Our starting design was a 64-residue minibinder that laid two helices against a mostly helical surface of Csm2, a bacterial CRISPR system protein. All the structures and binding changes here were predicted by computation, and none was observed in an experiment.

Target sequence: MTNPRKPMTAGEQFAQRLVSGKTLELIITGNSSESIQALTQAAEQIGSELARNVTTSQIRNIFGTVRMIEQDVKGLSEDAPLPIQVQRSLQMLRPKLAYQYGRVQGHDDAPKKQAMGALNAILSDAIGLVGTRVQNFRNFMDFFEAILAYHRRFGGSNN

Starting binder: GLSKQTNGILAIQAFAVISKLSLQIGAVKRRGPSADNRAELRRLKREERRVRRIKDGYFDAMLA

Predicted structure:
């Protein structure tokens, strides 16, 4: 066996402090009072903690793609499977996130690098949790939108 | 015009209303089928769509 554990980046560690994997699963796959509360609380925490170190332009660049995907699921039942083109488009967000993280200068634990790394990890994990369900995609949209709104609320700047 | 931050706050407030409507829809669904429950579901879903359009407007203004 030659598969050693890979160390987590500072961004990945920060992501776990902002929202646990269990909480993220509840946010994306749930439909209860508890899941709605978790979504709101996590989005506020993420938005406030990232406000100084991730710009609105960085997040908006990623979000524009997600908004176009949303149009393709309009009118579908919550219980319906995501169309394959939607699944493909959603997966294409992962390299955009990685690109935005990769272009941030500095060591992994530099504040701006760590913050974008956390956003990359959280959103990539959330995309994985969406799977093939329209309900989960809509929860993902709500979560991403809430993060953006709280980020703006707490002073995320692009002038 | 409203600031981008103000539009973000209004989007958050609209999302809270949408969340409450989603819980109400769930509760009516759990009561089972009836003519009254089907009518109430249609009303709640119509209201949810209306508030989502409002939220989308605030959100777009926040990002503009």

On the binder's first helix, I12 rested on target A149 and Y150, F15 on target L39 and D142, and S19 and L23 on target I36. On its second, F59, M62 and L63 gathered around target L148, while R52, K55 and D60 formed salt bridges to target D142, E145 and R67, respectively.

Each step altered the incumbent, the best binder so far, and was judged against it. Substitutions were carried forward only if the variant ranked higher.

## Step 1: Q5R and R52S

Binder Q5, which grazed target R152 and R153, became arginine, and R52, paired with target D142, became serine. The variant ranked lower. R5 hydrogen-bonded to the backbone of target R153, but S52 had no lasting partner. Losing a salt bridge or adding positive charge near two arginines could each have been responsible.

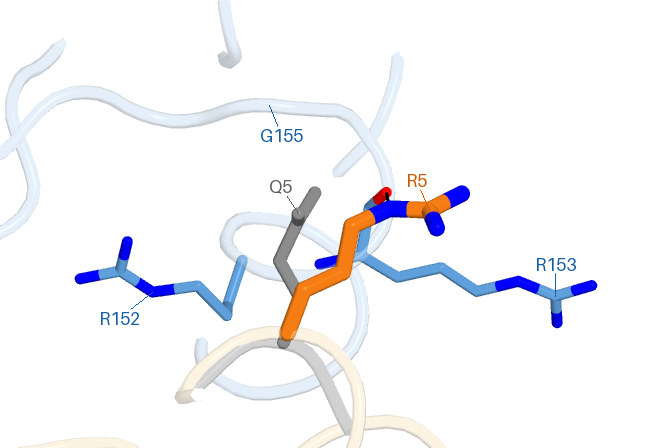
Q5R is shown beside target R152, R153 and G155, with the old side chain gray, the new one orange and target residues blue. The close-ups each come from a single predicted structure, whose polar contacts are dashed; only those that persist from model to model count as bonds in the text.

## Step 2: I12G and K55L

I12G removed the side chain resting on target A149 and Y150, and K55L replaced the lysine paired with target E145. Predicted affinity decreased sharply. The binder could not be placed reliably, so there were no new contacts to interpret, though losing both hydrophobic packing and a charge pair was a plausible cause.

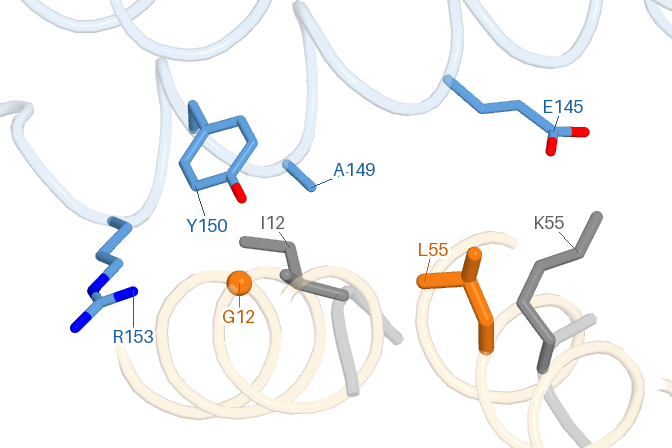
I12G and K55L are shown with target E145, A149, Y150 and R153.

## Step 3: E48R

This substitution reversed the charge of binder E48, a second-helix residue with no regular target contact. The calculation strongly favored it, and it entered the incumbent. R48 formed a salt bridge with target E78, and binder K29 gained one with neighboring D79, while binder R52 left target D142 for R138. Presenting a positive charge to this acidic loop, in place of a negative one, probably explained the gain.

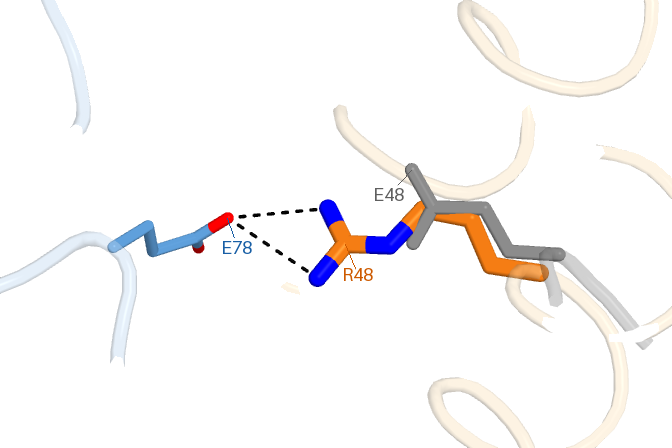
E48R is shown with target E78.

## Step 4: Q5Y and K29T

Tyrosine replaced binder Q5, now hydrogen-bonded to the backbone of target R153, and threonine replaced K29, which bridged to target E78 and D79. The pair came out far behind in the prediction. Y5 still lay against R153 but made no hydrogen bond, and T29 lost hold of the acidic loop. Either loss could have mattered.

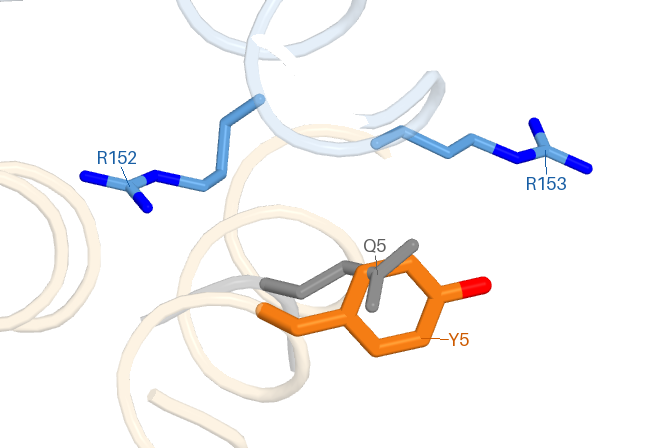
Q5Y is shown with target R152 and R153.

## Step 5: F59I and L63K

These substitutions changed two binder residues touching target F63, with F59 also reaching target E145 and L148. They were predicted to weaken binding greatly. I59 kept only the F63 contact, while K63 lay against target R60 and F63, near R67. Thinner hydrophobic packing and a lysine among arginines were the likely liabilities.

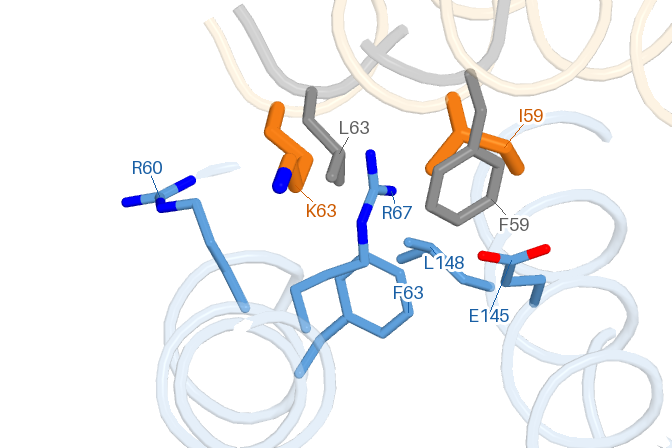
F59I and L63K are shown with target R60, F63, R67, E145 and L148.

## Step 6: L23Q and R52E

Binder L23, nestled against target S32, S33 and I36, became glutamine, and R52, alongside target R138, became glutamate. The design ranked far lower. No dependable bound arrangement emerged to explain why. On chemistry alone, glutamine may have suited I36 poorly, and glutamate may have been repelled by target D142.

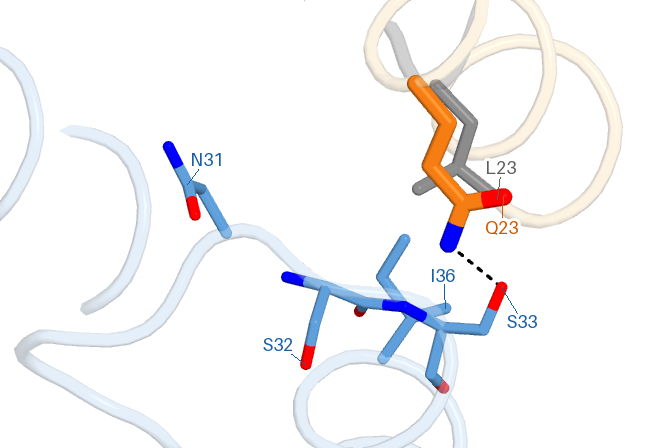
L23Q is shown with target N31, S32, S33 and I36.

## Step 7: Q5D and L23T

Q5D changed the binder's hydrogen-bond partner for target R153, and L23T shortened the side chain covering target S32, S33 and I36. The calculation strongly disfavored the combination. D5 traded its hydrogen bond for a salt bridge with target R152, and T23 only skimmed its patch. The new charge pair apparently could not make up for what was lost.

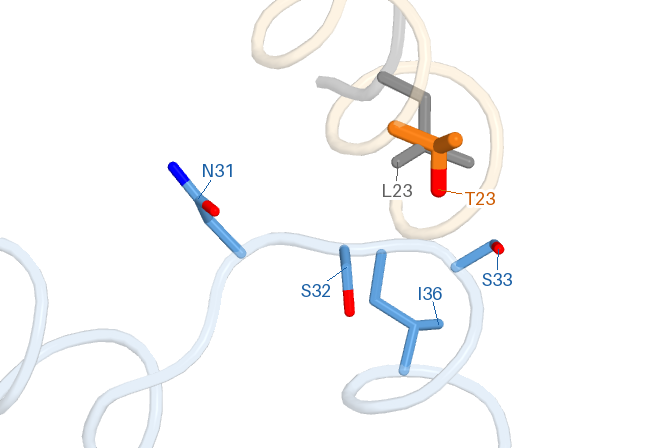
L23T is shown with target N31, S32, S33 and I36.

## Step 8: Q5E and R48Y

Binder Q5, against target R153, became glutamate, while R48, paired with target E78, became tyrosine. Predicted affinity decreased. E5 merely brushed target R152, Y48 had no stable partner, and binder K29 lost its bridge to target D79. This fitted a role for the acidic loop, although Q5E may have shared the cost.

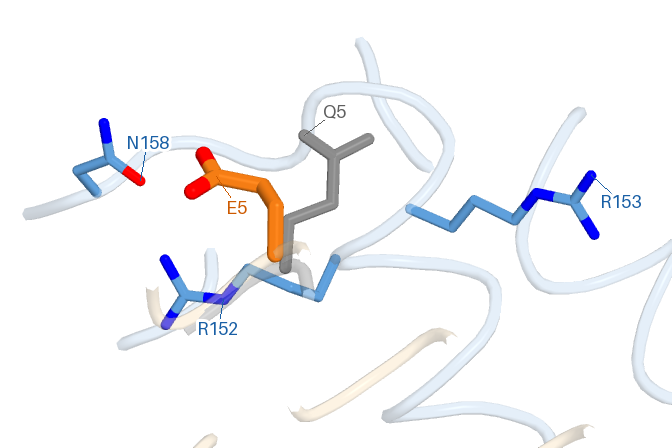
Q5E is shown with target R152, R153 and N158.

## Step 9: K55L

Here the binder lysine that bridged to target E145 became leucine, with no other substitution. This was predicted to weaken binding substantially. L55 hardly reached E145, and binder M62 slipped off target L148 amid other rearrangements. The missing salt bridge was the simplest explanation.

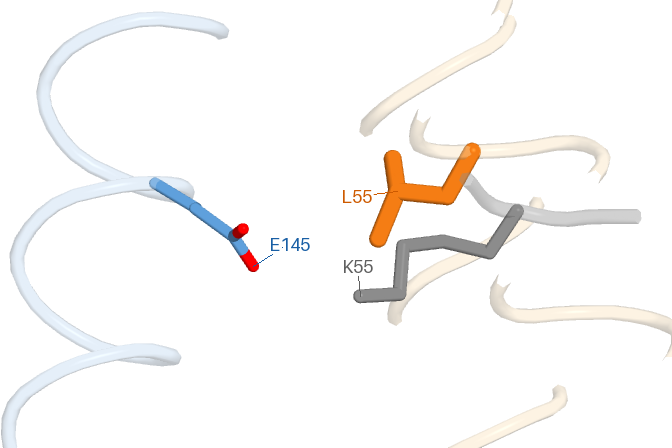
K55L is shown with target E145.

## Step 10: K55R

The same partner of target E145 next became arginine, retaining its positive charge. The variant came out far behind in the prediction. Yet R55 bridged to both target D142 and E145, so the contacts did not explain the result. Perhaps the site fitted lysine's compact amino group better than arginine's broad, flat tip.

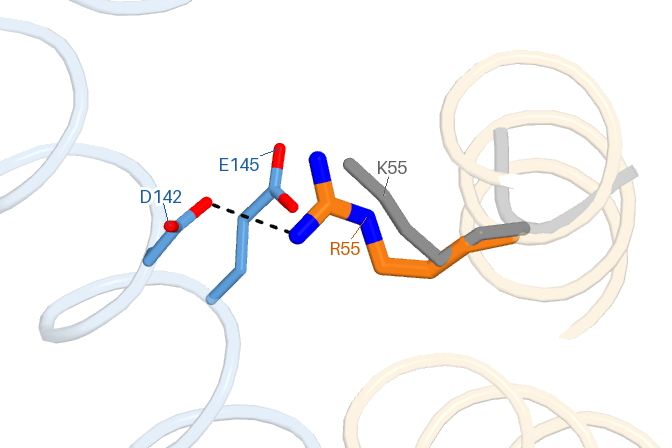
K55R is shown with target D142 and E145.

## Step 11: Q5E and M62E

Glutamate replaced both binder Q5, at target R153, and M62, which lay across target L148, A149 and R152. Predicted affinity decreased steeply. E5 lost the hydrogen bond, and E62 formed a salt bridge with R152 but gave up L148 and A149. That nonpolar patch probably suited methionine better, though the two substitutions were not separated here.

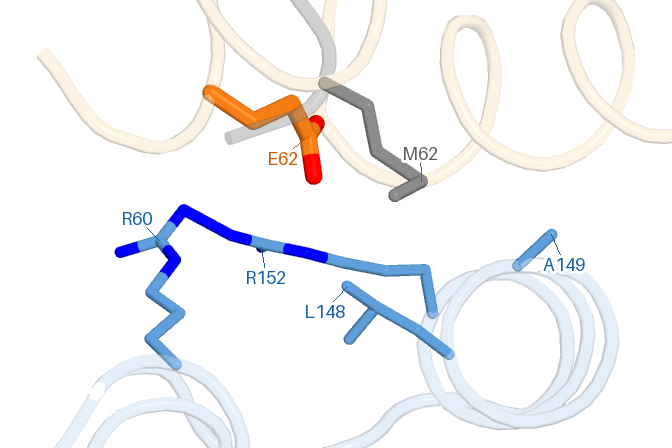
M62E is shown with target R60, L148, A149 and R152.

## Step 12: G8A and F59M

Binder G8, scarcely in contact with target A149, became alanine, and F59, against target F63, E145 and L148, became methionine. The pair ranked higher, and both were carried forward. A8 settled against target A149 and R152, while M59 kept E145 and L148. Alanine may have filled a small gap and steadied the helix, and flexible methionine may also have helped, but neither was tested alone.

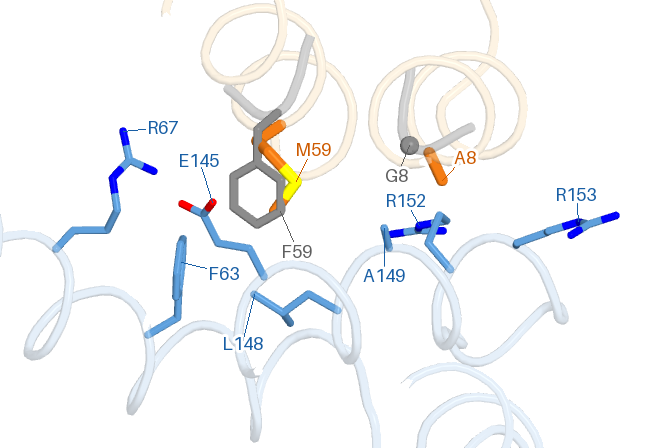
G8A and F59M are shown with target residues including F63, E145, L148, A149 and R152.

## Step 13: Q5E and L63Y

Q5E again altered the contact with target R153, this time alongside tyrosine in place of binder L63, which touched target F63 and R60. The ranking hardly moved, and the incumbent stayed. Y63 spread onto target T56, I59 and L148 as well, whereas E5 only grazed R153. A gain may have offset a loss, or both may have mattered little.

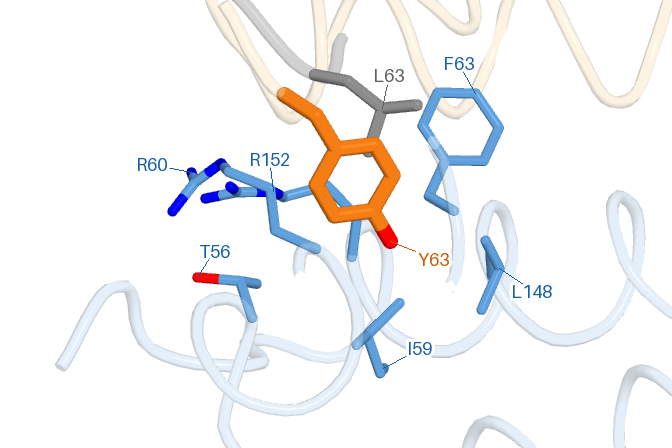
L63Y is shown with target T56, I59, R60, F63, L148 and R152.

## Step 14: R52Y and D56E

Binder R52, then bridging to target E78 and leaning on R138, became tyrosine, and D56, near target E145, became glutamate. The calculation disfavored this variant. Y52 hydrogen-bonded to target E70, and E56 sat close to that same acid. The likely trouble was a salt bridge surrendered while repulsion at position 56 simply moved elsewhere.

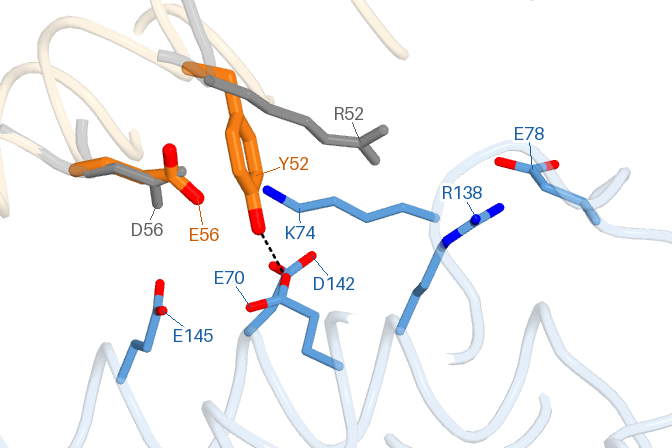
R52Y and D56E are shown with target residues including E70, E78, R138 and E145.

## Step 15: S19D and D60I

Aspartate replaced binder S19, on target I36, and isoleucine replaced D60, the partner of target R67. Predicted affinity was essentially unchanged, and neither was kept. D19 still touched I36, and I60 lay along R67. The salt bridge therefore seemed replaceable by packing, at least in this combination.

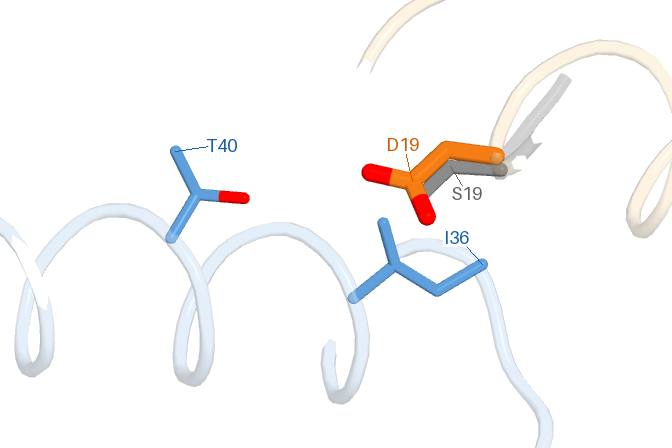
S19D is shown with target I36 and T40.

## Step 16: K4P and A8G

Binder K4, against the similarly charged target R152, became proline, while A8, on target A149 and R152, reverted to glycine. The design ranked lower. P4 kept contact with R152, but G8 barely reached A149, and binder Q5 lost its hydrogen bond. Removing alanine's methyl group was one plausible cause, though this pair alone could not establish it.

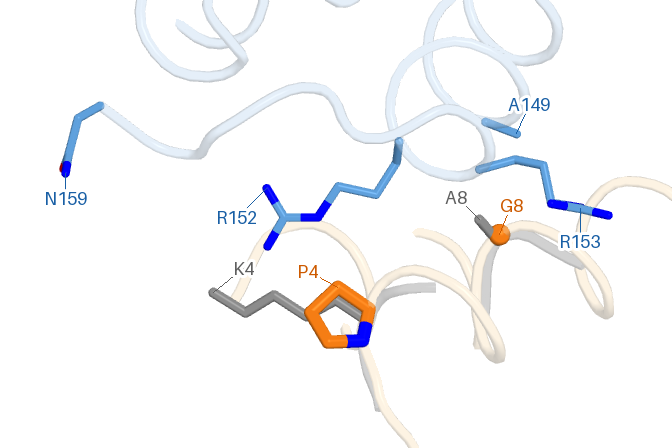
K4P and A8G are shown with target A149, R152, R153 and N159.

## Step 17: K4P

Proline again replaced the binder lysine beside target R152, now with A8 left in place. The prediction was about level with the incumbent, which was retained. P4 touched R152, and binder Q5 again lost its hydrogen bond, evidently at little net cost. That pointed to A8G as the source of the previous decline.

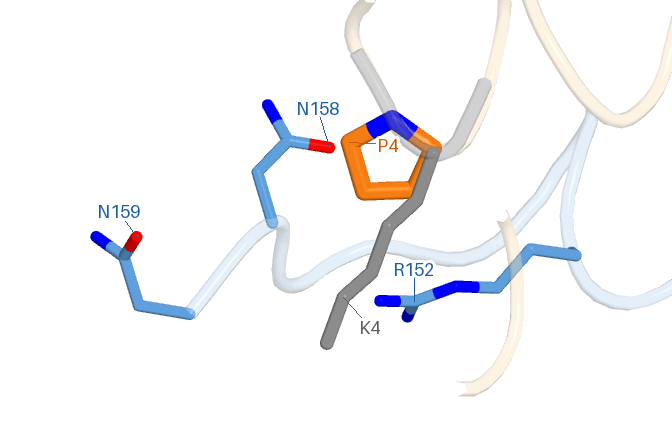
K4P is shown with target R152, N158 and N159.

## Step 18: Q5N and I9Q

Binder Q5 and I9, both lying against target R153, became asparagine and glutamine. The calculation showed no real preference, so neither was adopted. Both new side chains still met R153, and N5 hydrogen-bonded to the backbone of target R152 and R153. This edge seemed to accept neutral polar residues that preserved the contacts.

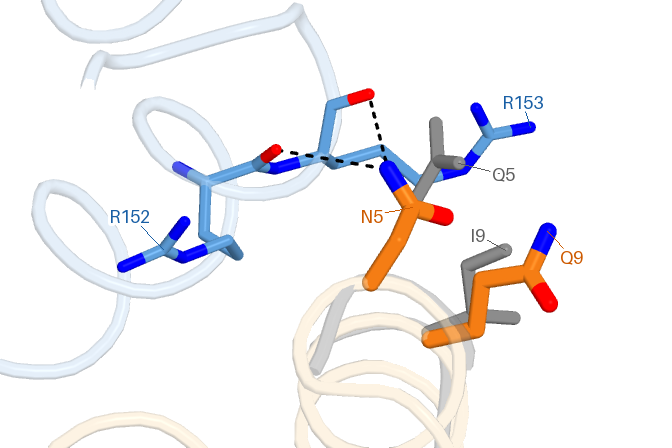
Q5N and I9Q are shown with target R152 and R153.

## Step 19: F15L and S19F

Binder F15, then against target D142 and E145, became leucine, and S19, on target I36, became phenylalanine. Together they were predicted to strengthen binding, and both were kept. L15 met target A146, while F19 spanned target I36, L39 and D142. Moving the aromatic ring one helical turn probably covered this surface better, although the credit belonged to the pair.

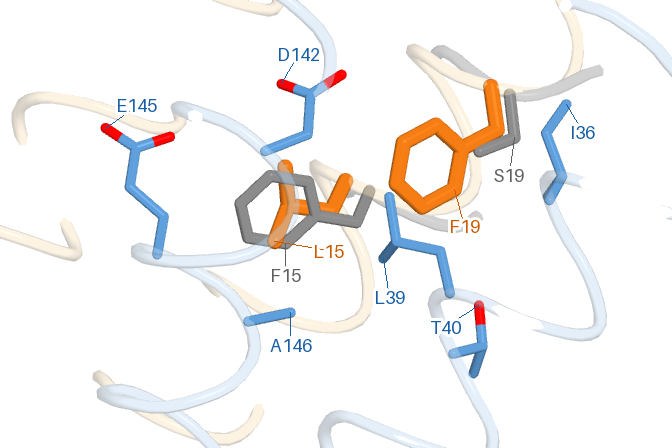
F15L and S19F are shown with target I36, L39, T40, D142, E145 and A146.

## What the predictions favored

The best design carried G8A, F15L, S19F, E48R and F59M, and it ranked far higher than the start, with a confidently modelled interface.

Final binder: GLSKQTNAILAIQALAVIFKLSLQIGAVKRRGPSADNRAELRRLKRERRRVRRIKDGYMDAMLA

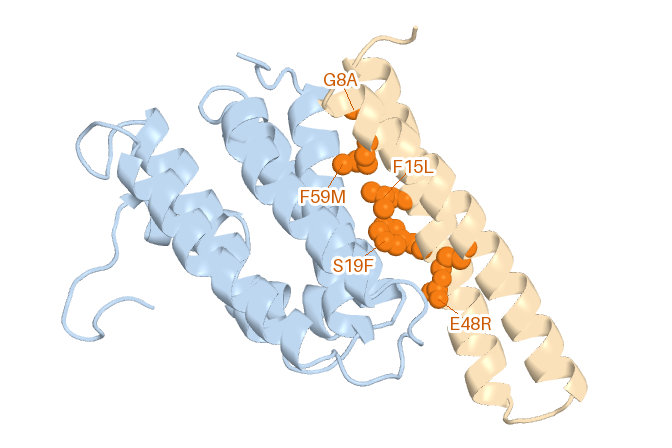
The final complex is shown with the target pale blue, the binder pale orange and side chains that differ from the start as orange spheres.

The predictions favored positive charge facing the target's acidic residues. The clearest cases, each tested singly, were binder arginine at 48 for target E78 and lysine at 55 for target E145, where even arginine was strongly disfavored. Binder K29 appeared to add a hold on target D79.

They also favored fitted nonpolar side chains, mostly on the evidence of paired substitutions. On the binder's first helix, that meant alanine at 8 and isoleucine at 12 over target A149, leucine at 15 on target A146, and phenylalanine at 19 with leucine at 23 around target I36. On the second, it meant methionines at 59 and 62 and a bulky, uncharged residue at 63, together covering target F63 and L148.

Binder positions 4, 5, 9 and 60 tolerated some change. The predictions argued against removing the positive charges at 29, 48, 52 and 55, returning 8 to glycine, or putting small or polar residues at 12, 23 and 62, even when the variant gained a salt bridge in exchange.